# Designing a nanobody against a Spo0A C-terminal domain-containing protein

The target is the sporulation initiation factor Spo0A C-terminal domain-containing protein from Lachnospiraceae.

Target sequence: MDEIHKLLWRIGLRPNYVGYHYLAYAIKLVTEDETYLFNVTKRLYPEIASHSGTKVKNVERAIRSLITNYWDQFGGSYLSHLFGCPIVTKPYTREFIAILANILKLNTYV

Starting nanobody, numbered sequentially along the chain: QVQLQESGGGLVQAGGSLRLSCAASGYTFSINLMGWYRQAPGKEREFVAAIFRAGLTFYADSVKGRFTISRDNAKNTVYLQMNSLKPEDTAVYYCAAATDDDLEYDYWGQGTQVTVSS

This is the structural model for those sequences.
């Protein structure tokens, strides 16, 4: 969790965003088991919702809104630099989570 | 409207290789995620591999190190290089594409049979 929070702060995300903690937990789950990315509605969001004491729809909406706000504010330039490849269009939720998990994996503390 | 067409399936001996292709048509720039699933007789369809438009790849544990997914974004075509094939890999292989953030895969191909003999 410390490395996840460090990354989120590094790219400009702060805990005051609706969905910040949902996103952090999503990244944790994906780094532990990548198959969460391909079972989003059946596993990933339900597990985040259960962990957070909320509904699946709330998790989905909050993360999507956070990504949209992030992209509108920062675009893809710095994220592309960290990822090592161009990210020229706003990533979908699944892809955004996957990119961040990949960045953590490539850093020294995978 | 996206249409997916798989090719490259067939019969191969254990230890052999096959390369599957899946071409997407329908003039869309929104194919963000393409992947391969497979279904053996009497079993549920299972994830094999996926690749995002940005090039990030994912594999089921059962195929890691043996299968390689790749894509040609200019052609909206995804490939699955299958090496060191085992009889357990016998299945109908389906190409899948997701164009929307909130949906599972939106589009599926008709499937191509891969049979691995002992």
């Amino acid at each position: 969790m410390d490395e996840i929070h460090k990354l989120l702060w590094r790219i400009g995300l702060r805990p005051n965003y609706v969905g910040y903690h949902y996103l952090a937990y999503a990244i944790k789950l994906v780094t532990e088991d990548e198959t969460y990315l391909f079972n989003v509605t059946k596993r990933l969001y339900p597990e985040i919702a259960s962990h957070s004491g909320t509904k699946v729809k709330n998790v989905e909406r909050a993360i999507r809104s956070l990504i949209t706000n992030y992209w509108d504010q920062f675009g893809g330039s710095y994220l592309s630099h960290l990822f090592g490849c161009p990210i020229v269009t706003k990533p979908y939720t699944r892809e955004f989570i996957a990119i961040l998990a990949n960045i953590l994996k490539l850093n020294t503390y995978v | 409207q996206v249409q997916l067409q798989e090719s490259g399936g067939g019969l191969v001996q254990a230890g052999g290789s096959l390369r599957l292709s899946c071409a997407a048509s329908g003039y869309t720039f929104s194919i963000n995620l393409m992947g391969w699933y497979r279904q053996a007789p009497g079993k549920e369809r299972e994830f094999v591999a996926a690749i995002f438009r940005a090039g990030l790849t994912f594999y089921a544990d059962s195929v890691k190190g043996r299968f390689t997914i790749s894509r040609d974004n200019a052609k909206n075509t995804v490939y699955l290089q299958m090496n060191s094939l085992k009889p357990e890999d016998t299945a109908v292989y389906y190409c899948a594409a997701a164009t929307d953030d909130d949906l599972e895969y939106d589009y599926w191909g008709q499937g191509t049979q891969v049979t691995v003999s002992s």

All structures and binding effects described here are computed predictions, not measurements.

## Thr99Ser, Asp101Lys, Asp102Gly and Glu104Asp

Q: In the binder's CDR3 loop, Thr99 grazes target Tyr92, Asp101 hydrogen-bonds to Thr93, Asp102 forms a salt bridge with Arg64, and Glu104 hydrogen-bonds to Thr41. Does binding rise with these four substitutions?

A: No, predicted binding stays about flat, so the starting design remains the current lead. The bonds to target Thr93 and Arg64 disappear, while Asp104 adds one to the Val40 backbone and binder Tyr105 meets target Phe38. Gains and losses may cancel.

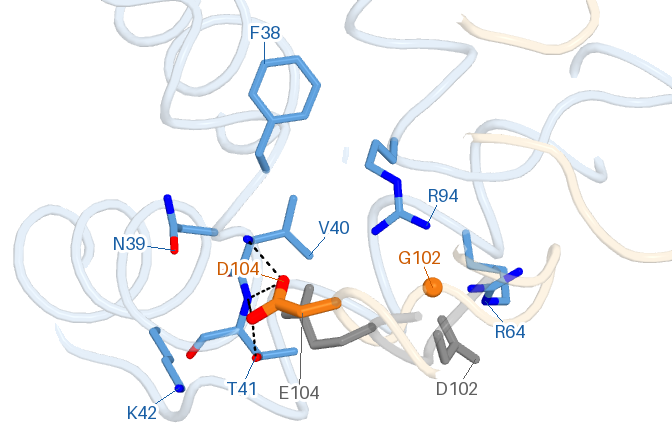
Glu104Asp and Asp102Gly with target residues including Val40, Thr41 and Arg64, showing old side chains in gray, new ones in orange and the target in blue. The close-ups each come from a single predicted structure, whose polar contacts are dashed; the text follows the consensus of the predictions, so the two can differ.

## Ala54Val

Q: Binder Ala54, in CDR2, rests against target Phe83. What does Ala54Val do to complex formation?

A: Complex formation is predicted to be strongly favoured, and this mutant becomes the current lead. Valine keeps Phe83, reaches target Glu95 and Ile99, and hydrogen-bonds to Glu95 through its backbone. Binder Asp101 also gains a salt bridge with target Arg64. Valine's extra methyl groups probably fill hydrophobic space that alanine leaves open.

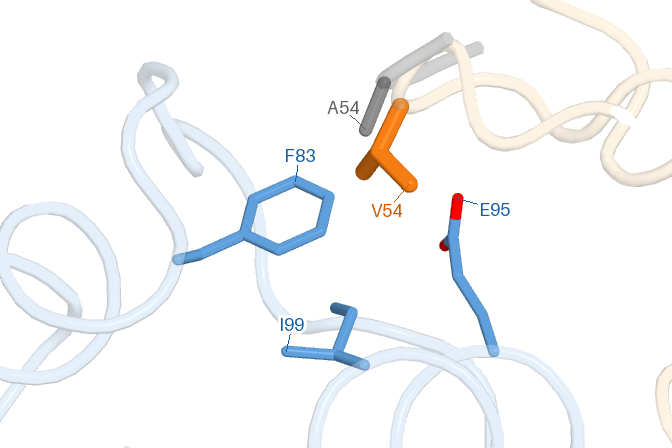
Ala54Val with target Phe83, Glu95 and Ile99.

## Leu56Ile

Q: Leu56, in the binder's CDR2, lies against target Phe83, Ala98, Ile99 and Asn102. Does Leu56Ile strengthen or weaken the complex?

A: It is predicted to weaken it. Isoleucine keeps the same partners, but binder Val54 loses its contact with target Ile99 and its bond to Glu95. Branching closer to the backbone may nudge this neighbour out of place.

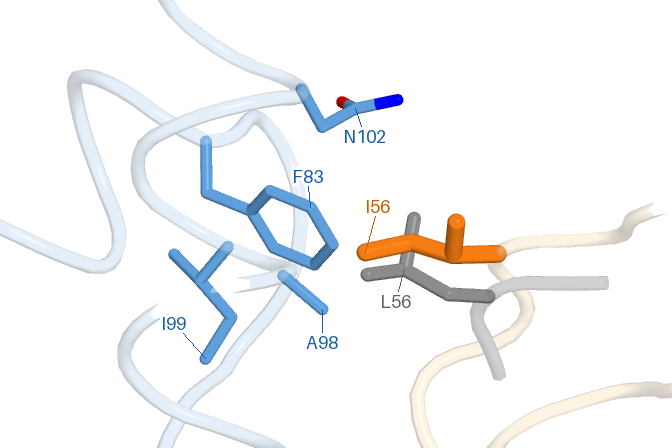
Leu56Ile with target Phe83, Ala98, Ile99 and Asn102.

## Leu103Ile

Q: Binder Leu103, in CDR3, hydrogen-bonds to target Arg94 through its backbone. How does binding shift, if at all, with Leu103Ile?

A: Predicted binding hardly shifts, and the current lead stays. Isoleucine makes the same bond, which plausibly depends little on the side chain.

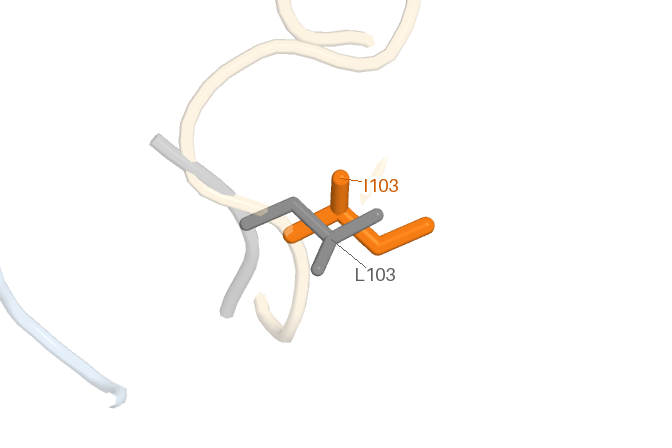
Leu103Ile, with no target residue close enough to be drawn.

## Phe58Tyr, Asp100Gly and Leu103Ser

Q: Binder Phe58, in CDR2, covers target Glu34, Leu37 and Phe38, while Asp100 brushes target Arg94 and Leu103's backbone bonds to it. Do these substitutions raise binding?

A: No, modelled binding is about level, and none is kept. Tyr58 preserves the ring's contacts, Ser103 keeps the backbone bond, and Gly100 stays peripheral. Binder Val54 loses its bond to target Glu95, so that bond seems dispensable.

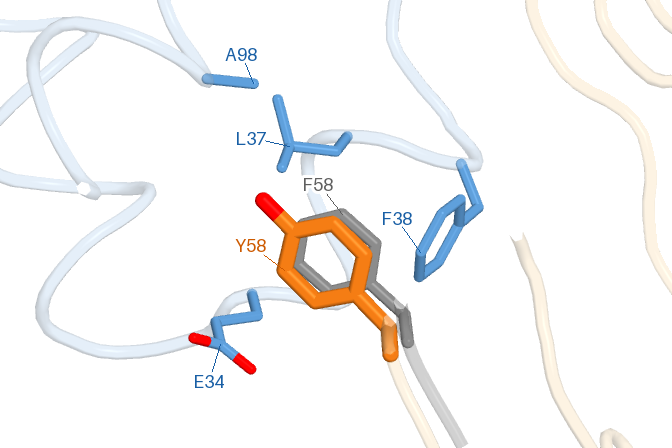
Phe58Tyr with target Glu34, Leu37, Phe38 and Ala98.

## Leu33Met, Phe52His, Asp102Ile and Tyr105Arg

Q: Binder Leu33, in CDR1, touches target Phe38, which Tyr105 skims. Phe52, in CDR2, lies against target Arg94, Glu95 and Ala98, and Asp102 pairs with Arg64. How does complex formation fare with this mutant?

A: It is predicted to be strongly disfavoured, and no reliable bound arrangement emerges. Putting polar histidine into a packed site and removing a salt bridge could both hurt, but their effects cannot be separated.

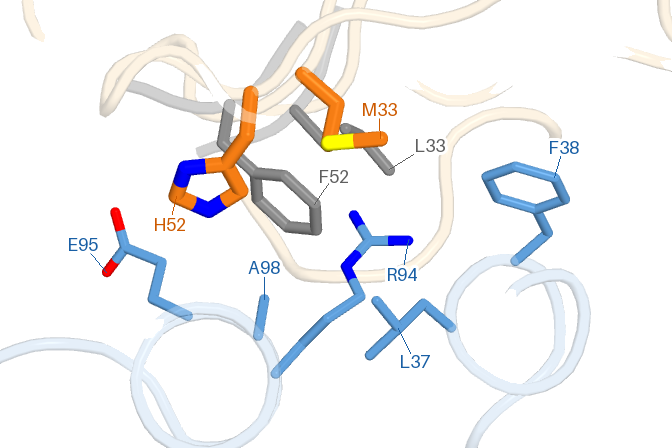
Phe52His and Leu33Met with target Phe38, Arg94, Glu95 and Ala98.

## Phe52Tyr, Thr99Asn and Leu103Gly

Q: Binder Phe52 sits against target Arg94, Glu95 and Ala98, Thr99 grazes Tyr92, and Leu103's backbone bonds to Arg94. Do these substitutions strengthen or weaken the complex?

A: They weaken it greatly in the prediction, leaving the binder's placement uncertain. Tyrosine's hydroxyl may not fit at position 52, or glycine may loosen CDR3, though neither is tested alone.

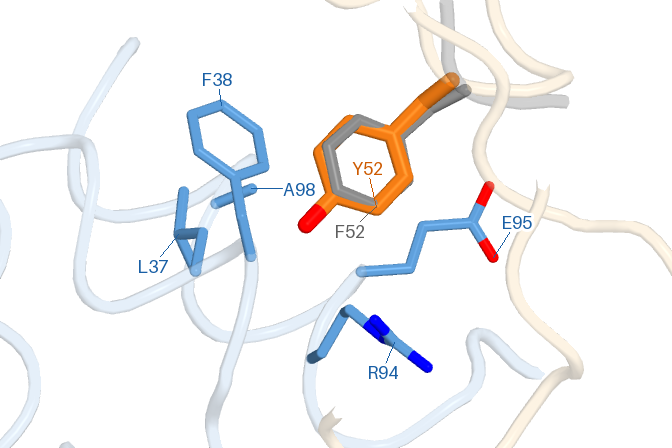
Phe52Tyr with target Leu37, Arg94, Glu95 and Ala98.

## Leu56Ile, Asp100Gln, Asp101Tyr and Leu103Ile

Q: Binder Leu56 occupies the patch around target Phe83, and Asp100 and Leu103 adjoin target Arg94. Asp101 pairs with target Arg64 and hydrogen-bonds to Thr93 and Arg94. Which way, if any, does binding shift here?

A: Predicted binding shifts sharply downward, with no dependable model of the complex. Alone, Leu56Ile is a milder setback and Leu103Ile is neutral, so the extra damage may come from Gln100 or from bulky Tyr101 entering a polar site.

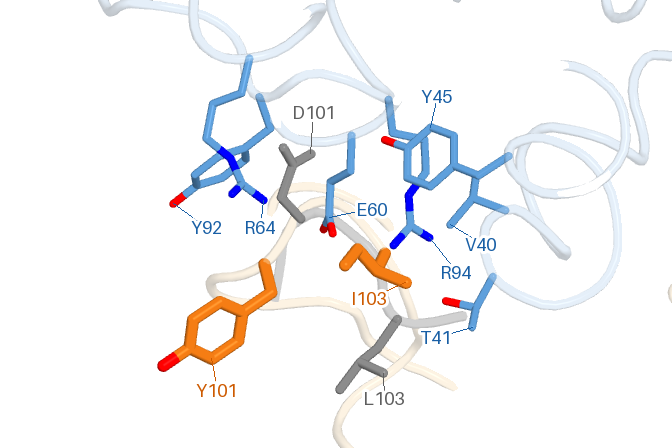
Asp101Tyr and Leu103Ile with target Arg64, Tyr92 and Arg94.

## Leu33Phe, Phe52Tyr and Arg53Asn

Q: Binder Leu33 meets target Phe38, Phe52 lies along Arg94, Glu95 and Ala98, and Arg53, in CDR2, forms a salt bridge with Glu95. Does binding rise after these substitutions?

A: No, predicted binding falls steeply, and the binder cannot be placed with confidence. Enlarging two packed side chains while removing a charge pair offers several possible causes.

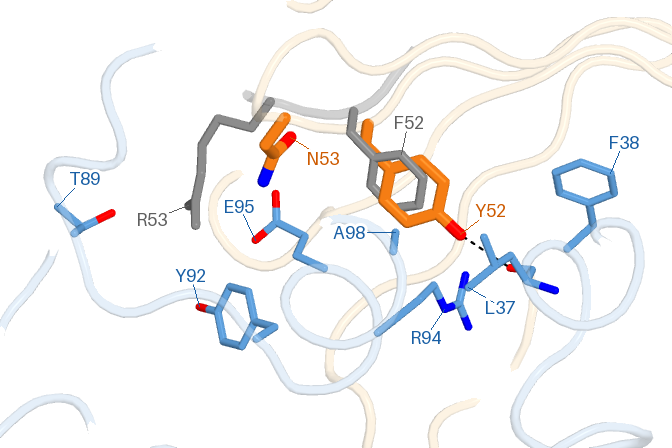
Phe52Tyr and Arg53Asn with target Arg94, Glu95 and Ala98.

## Asn32Asp, Arg53Gly and Leu56Pro

Q: Binder Asn32, in CDR1, touches target Tyr92, Arg53 pairs with Glu95, and Leu56 nestles by Phe83 and Ile99. What is the outlook for complex formation with this mutant?

A: It is predicted to be heavily disfavoured, with no trustworthy binding geometry. Glycine and proline may distort CDR2 as well as remove useful side chains, and Asp32 could add an unwelcome negative charge near target Glu95.

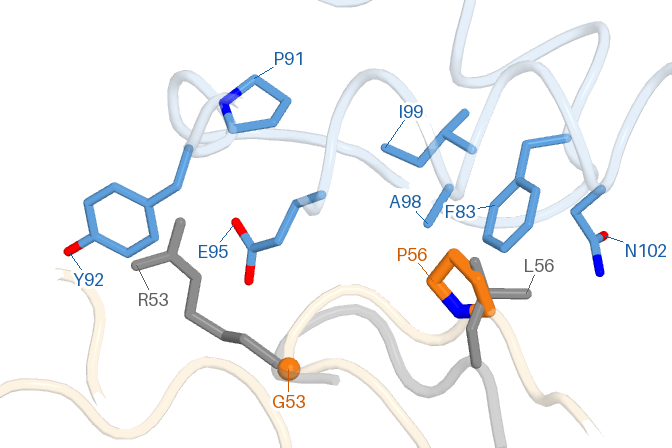
Leu56Pro and Arg53Gly with target Phe83, Glu95, Ala98 and Ile99.

## Asn32Met, Leu33Phe, Phe58Ser and Asp101Asn

Q: Binder Asn32 contacts target Tyr92, Leu33 and Phe58 both meet Phe38, and Asp101 bonds to Arg64, Thr93 and Arg94. Is the complex stronger or weaker after these substitutions?

A: It is predicted to be much weaker, and its structure is too uncertain to read contacts from. Trading the ring at position 58 for a small polar serine is one plausible cause among several.

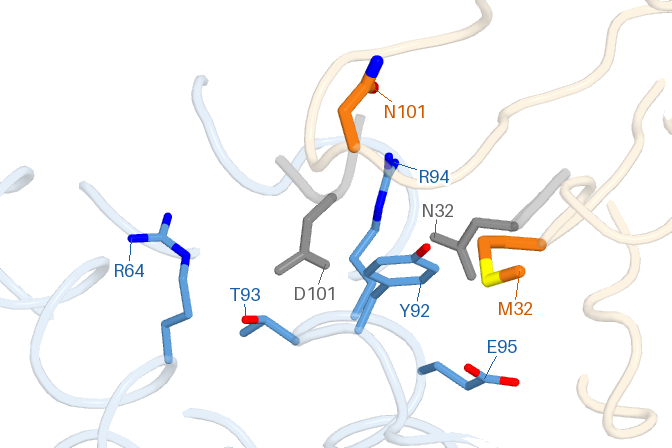
Asp101Asn and Asn32Met with target Arg64, Tyr92, Thr93 and Arg94.

## Val54Met, Asp101Asn and Tyr105Val

Q: Binder Val54 contacts target Phe83, Glu95 and Ile99, Asp101 bonds to Arg64, Thr93 and Arg94, and Tyr105 skims Phe38. How, if at all, does this mutant shift binding?

A: Predicted binding shifts downward. Met54 retains only Phe83, Asn101 only Tyr92, and Val105 has no lasting contact. Binder Arg53 also loses its salt bridge with target Glu95. The cost is probably spread over several sites.

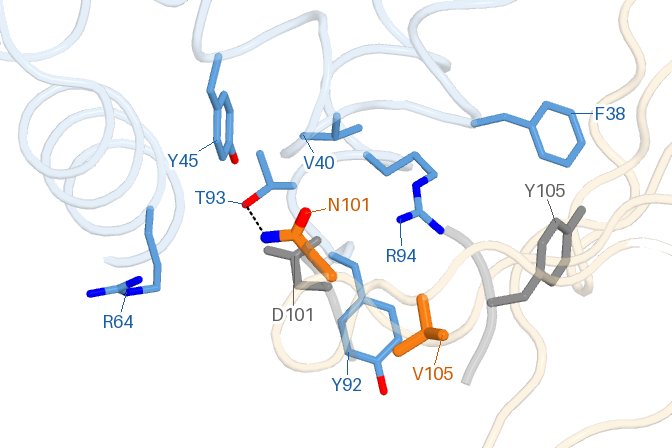
Asp101Asn and Tyr105Val with target Phe38, Arg64, Tyr92 and Thr93.

## Leu33Ile

Q: Binder Leu33 leans on target Phe38. Does binding rise with Leu33Ile?

A: No, it is predicted to fall. Isoleucine touches target Arg94 in place of Phe38, and the binder loses the Asp101 salt bridge to Arg64 and the Val54 bond to Glu95. Leucine's shape seems better suited to reaching the aromatic ring.

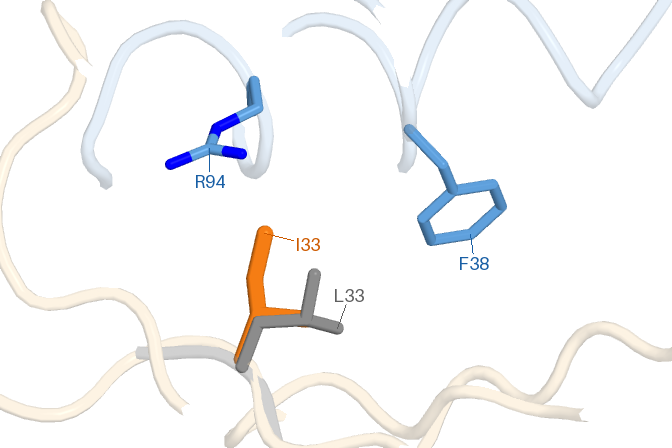
Leu33Ile with target Phe38 and Arg94.

## Arg53Glu

Q: Binder Arg53 forms a salt bridge with target Glu95. What does Arg53Glu mean for complex formation?

A: Complex formation is predicted to be disfavoured. Glu53 puts a negative charge beside target Glu95, so attraction probably turns into repulsion. Because the substitution is made alone, it gives good reason to keep a positive charge here.

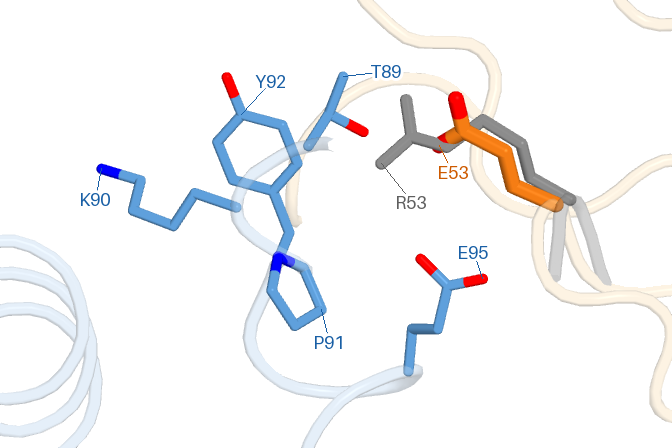
Arg53Glu with target Glu95 and nearby Thr89, Lys90, Pro91 and Tyr92.

## Phe58Tyr, Leu103Thr and Glu104Asp

Q: The current lead still carries only Ala54Val. Its Phe58 covers target Glu34, Leu37 and Phe38, Leu103's backbone bonds to Arg94, and Glu104 now only brushes Phe38, Asn39 and Arg94. Do these substitutions strengthen or weaken the complex?

A: They are predicted to strengthen it, and all three enter the current lead. Tyr58 and Thr103 keep the old contacts, and binder Phe52 gains target Leu37. Asp104 hydrogen-bonds to the Thr41 side chain and the backbone of target Val40, Thr41 and Lys42. The shorter acid may fit this loop better, although it also appears in an earlier neutral mutant and cannot take sole credit.

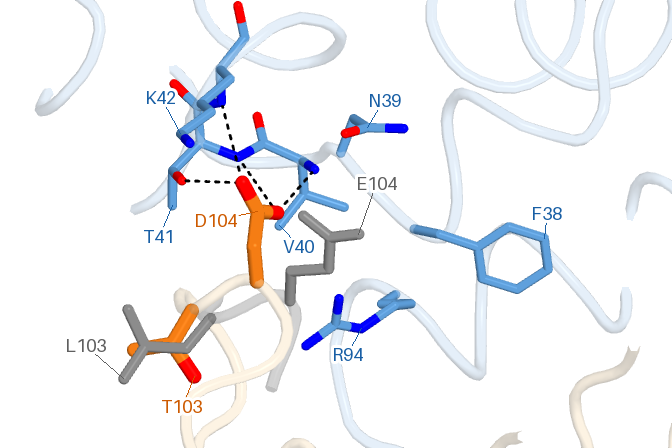
Glu104Asp and Leu103Thr with target Asn39, Val40, Thr41, Lys42 and Arg94.

## Ala50Pro, Tyr58Val and Asp100Ser

Q: Binder Ala50, in CDR2, touches target Phe38, Tyr58 spans Glu34, Leu37 and Phe38, and Asp100's backbone now bonds to Arg94. Does binding shift with this mutant, and which way?

A: It shifts far downward in the prediction. Pro50 and Ser100 keep those contacts, but Val58 misses target Leu37, the binder's framework Phe47 leaves Phe38, and Val54 leaves Glu95. The smaller valine or rigid proline may disturb the hydrophobic cluster around Phe38.

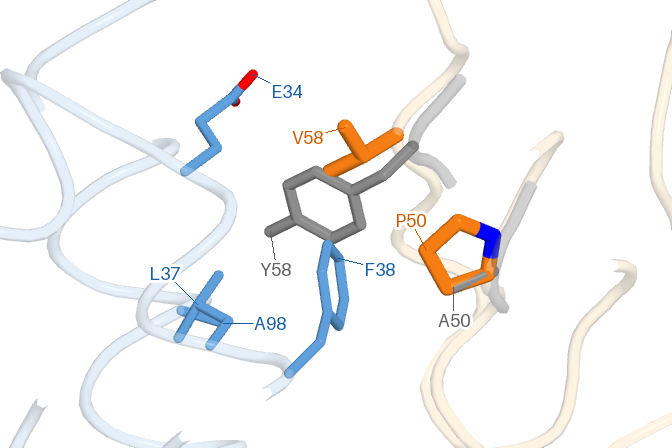
Tyr58Val and Ala50Pro with target Glu34, Leu37, Phe38 and Ala98.

## Ala50Gly, Phe52Tyr, Thr99Asp and Asp100Ser

Q: Binder Ala50 meets target Phe38, and Phe52 meets Leu37, Arg94, Glu95 and Ala98. Thr99 grazes target Tyr92, and Asp100's backbone bonds to Arg94. Do these substitutions raise binding?

A: No, computed binding drops heavily. Tyr52 hydrogen-bonds to the target Leu37 backbone and Asp99's backbone bonds to Tyr92, but Gly50 loses Phe38, and both Tyr52 and Val54 lose Glu95. The new hydrogen bonds apparently do not make up for the lost packing.

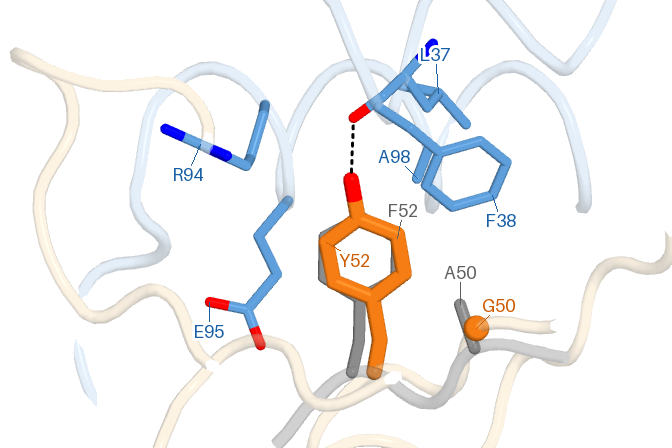
Phe52Tyr and Ala50Gly with target Leu37, Phe38, Arg94, Glu95 and Ala98.

## Asn32Ser, Asp100Gly, Asp101Glu and Tyr105Phe

Q: Binder Asn32 touches target Tyr92, Asp100's backbone bonds to Arg94, Asp101 bonds to Arg64, Thr93 and Arg94, and Tyr105 skims Phe38. How does complex formation respond to these substitutions?

A: It is predicted to be favoured, and this mutant becomes the current lead. Ser32 adds a hydrogen bond to target Glu95, Phe105 settles against Phe38, and binder Asp102 gains a hydrogen bond to Tyr45. These gains may outweigh the losses: Gly100 and Glu101 give up their predecessors' bonds, though Glu101 still lies against target Arg64 and Tyr92, and Val54 retains only Phe83. No single substitution can be credited.

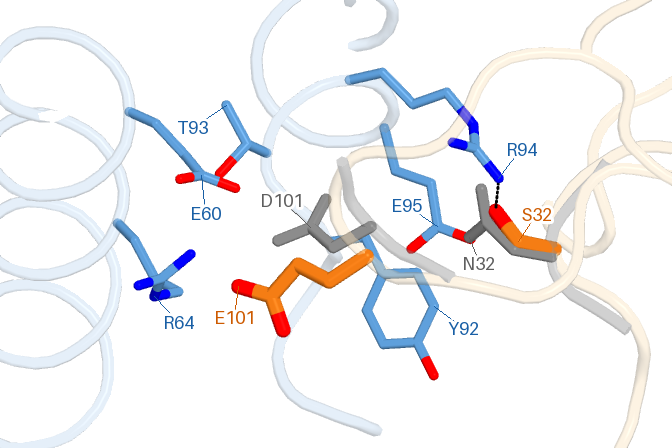
Asp101Glu and Asn32Ser with target Arg64, Tyr92, Thr93 and Glu95.

## The final design

The best design overall carries Asn32Ser, Ala54Val, Phe58Tyr, Asp100Gly, Asp101Glu, Leu103Thr, Glu104Asp and Tyr105Phe. It is predicted to bind far better than the starting nanobody, with a confidently modelled interface.

Final sequence: QVQLQESGGGLVQAGGSLRLSCAASGYTFSISLMGWYRQAPGKEREFVAAIFRVGLTYYADSVKGRFTISRDNAKNTVYLQMNSLKPEDTAVYYCAAATGEDTDFDYWGQGTQVTVSS

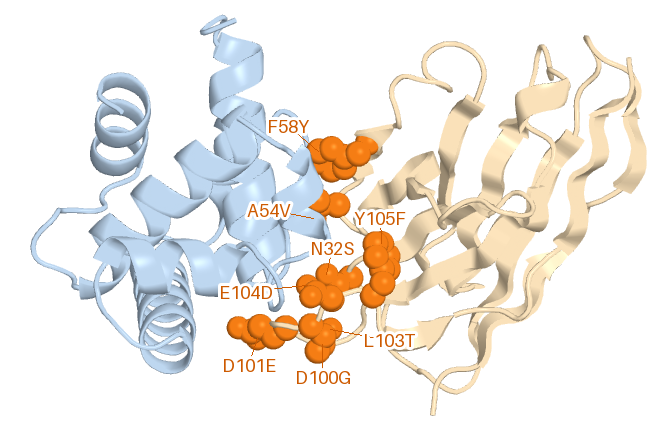
The final complex, with the target in pale blue, the binder in pale orange and side chains that differ from the start as orange spheres.

## What this target wants from a binder

The predictions favour hydrophobic cover on two target patches. Around target Leu37 and Phe38, the binder supplies Leu33, Phe47, Ala50, Phe52, Phe105 and an aromatic ring at position 58. Around target Phe83, Ala98 and Ile99, it supplies Leu56 and Val54, the latter giving the only large predicted gain from a single substitution.

Among polar contacts, they favour a positive binder residue at 53 facing target Glu95. The best design also has small, polar Ser32 bonding to Glu95, acids at 101 and 102 near target Arg64, and Asp104 against the target loop from Asn39 to Lys42. Binder position 103 bonds through its backbone and accepts several side chains.

The predictions argue against an acid at binder position 53 and isoleucine at 33 or 56. Replacing Ala50 or Phe52, or removing the ring at 58, also looks risky, although those substitutions appear only in combination with others.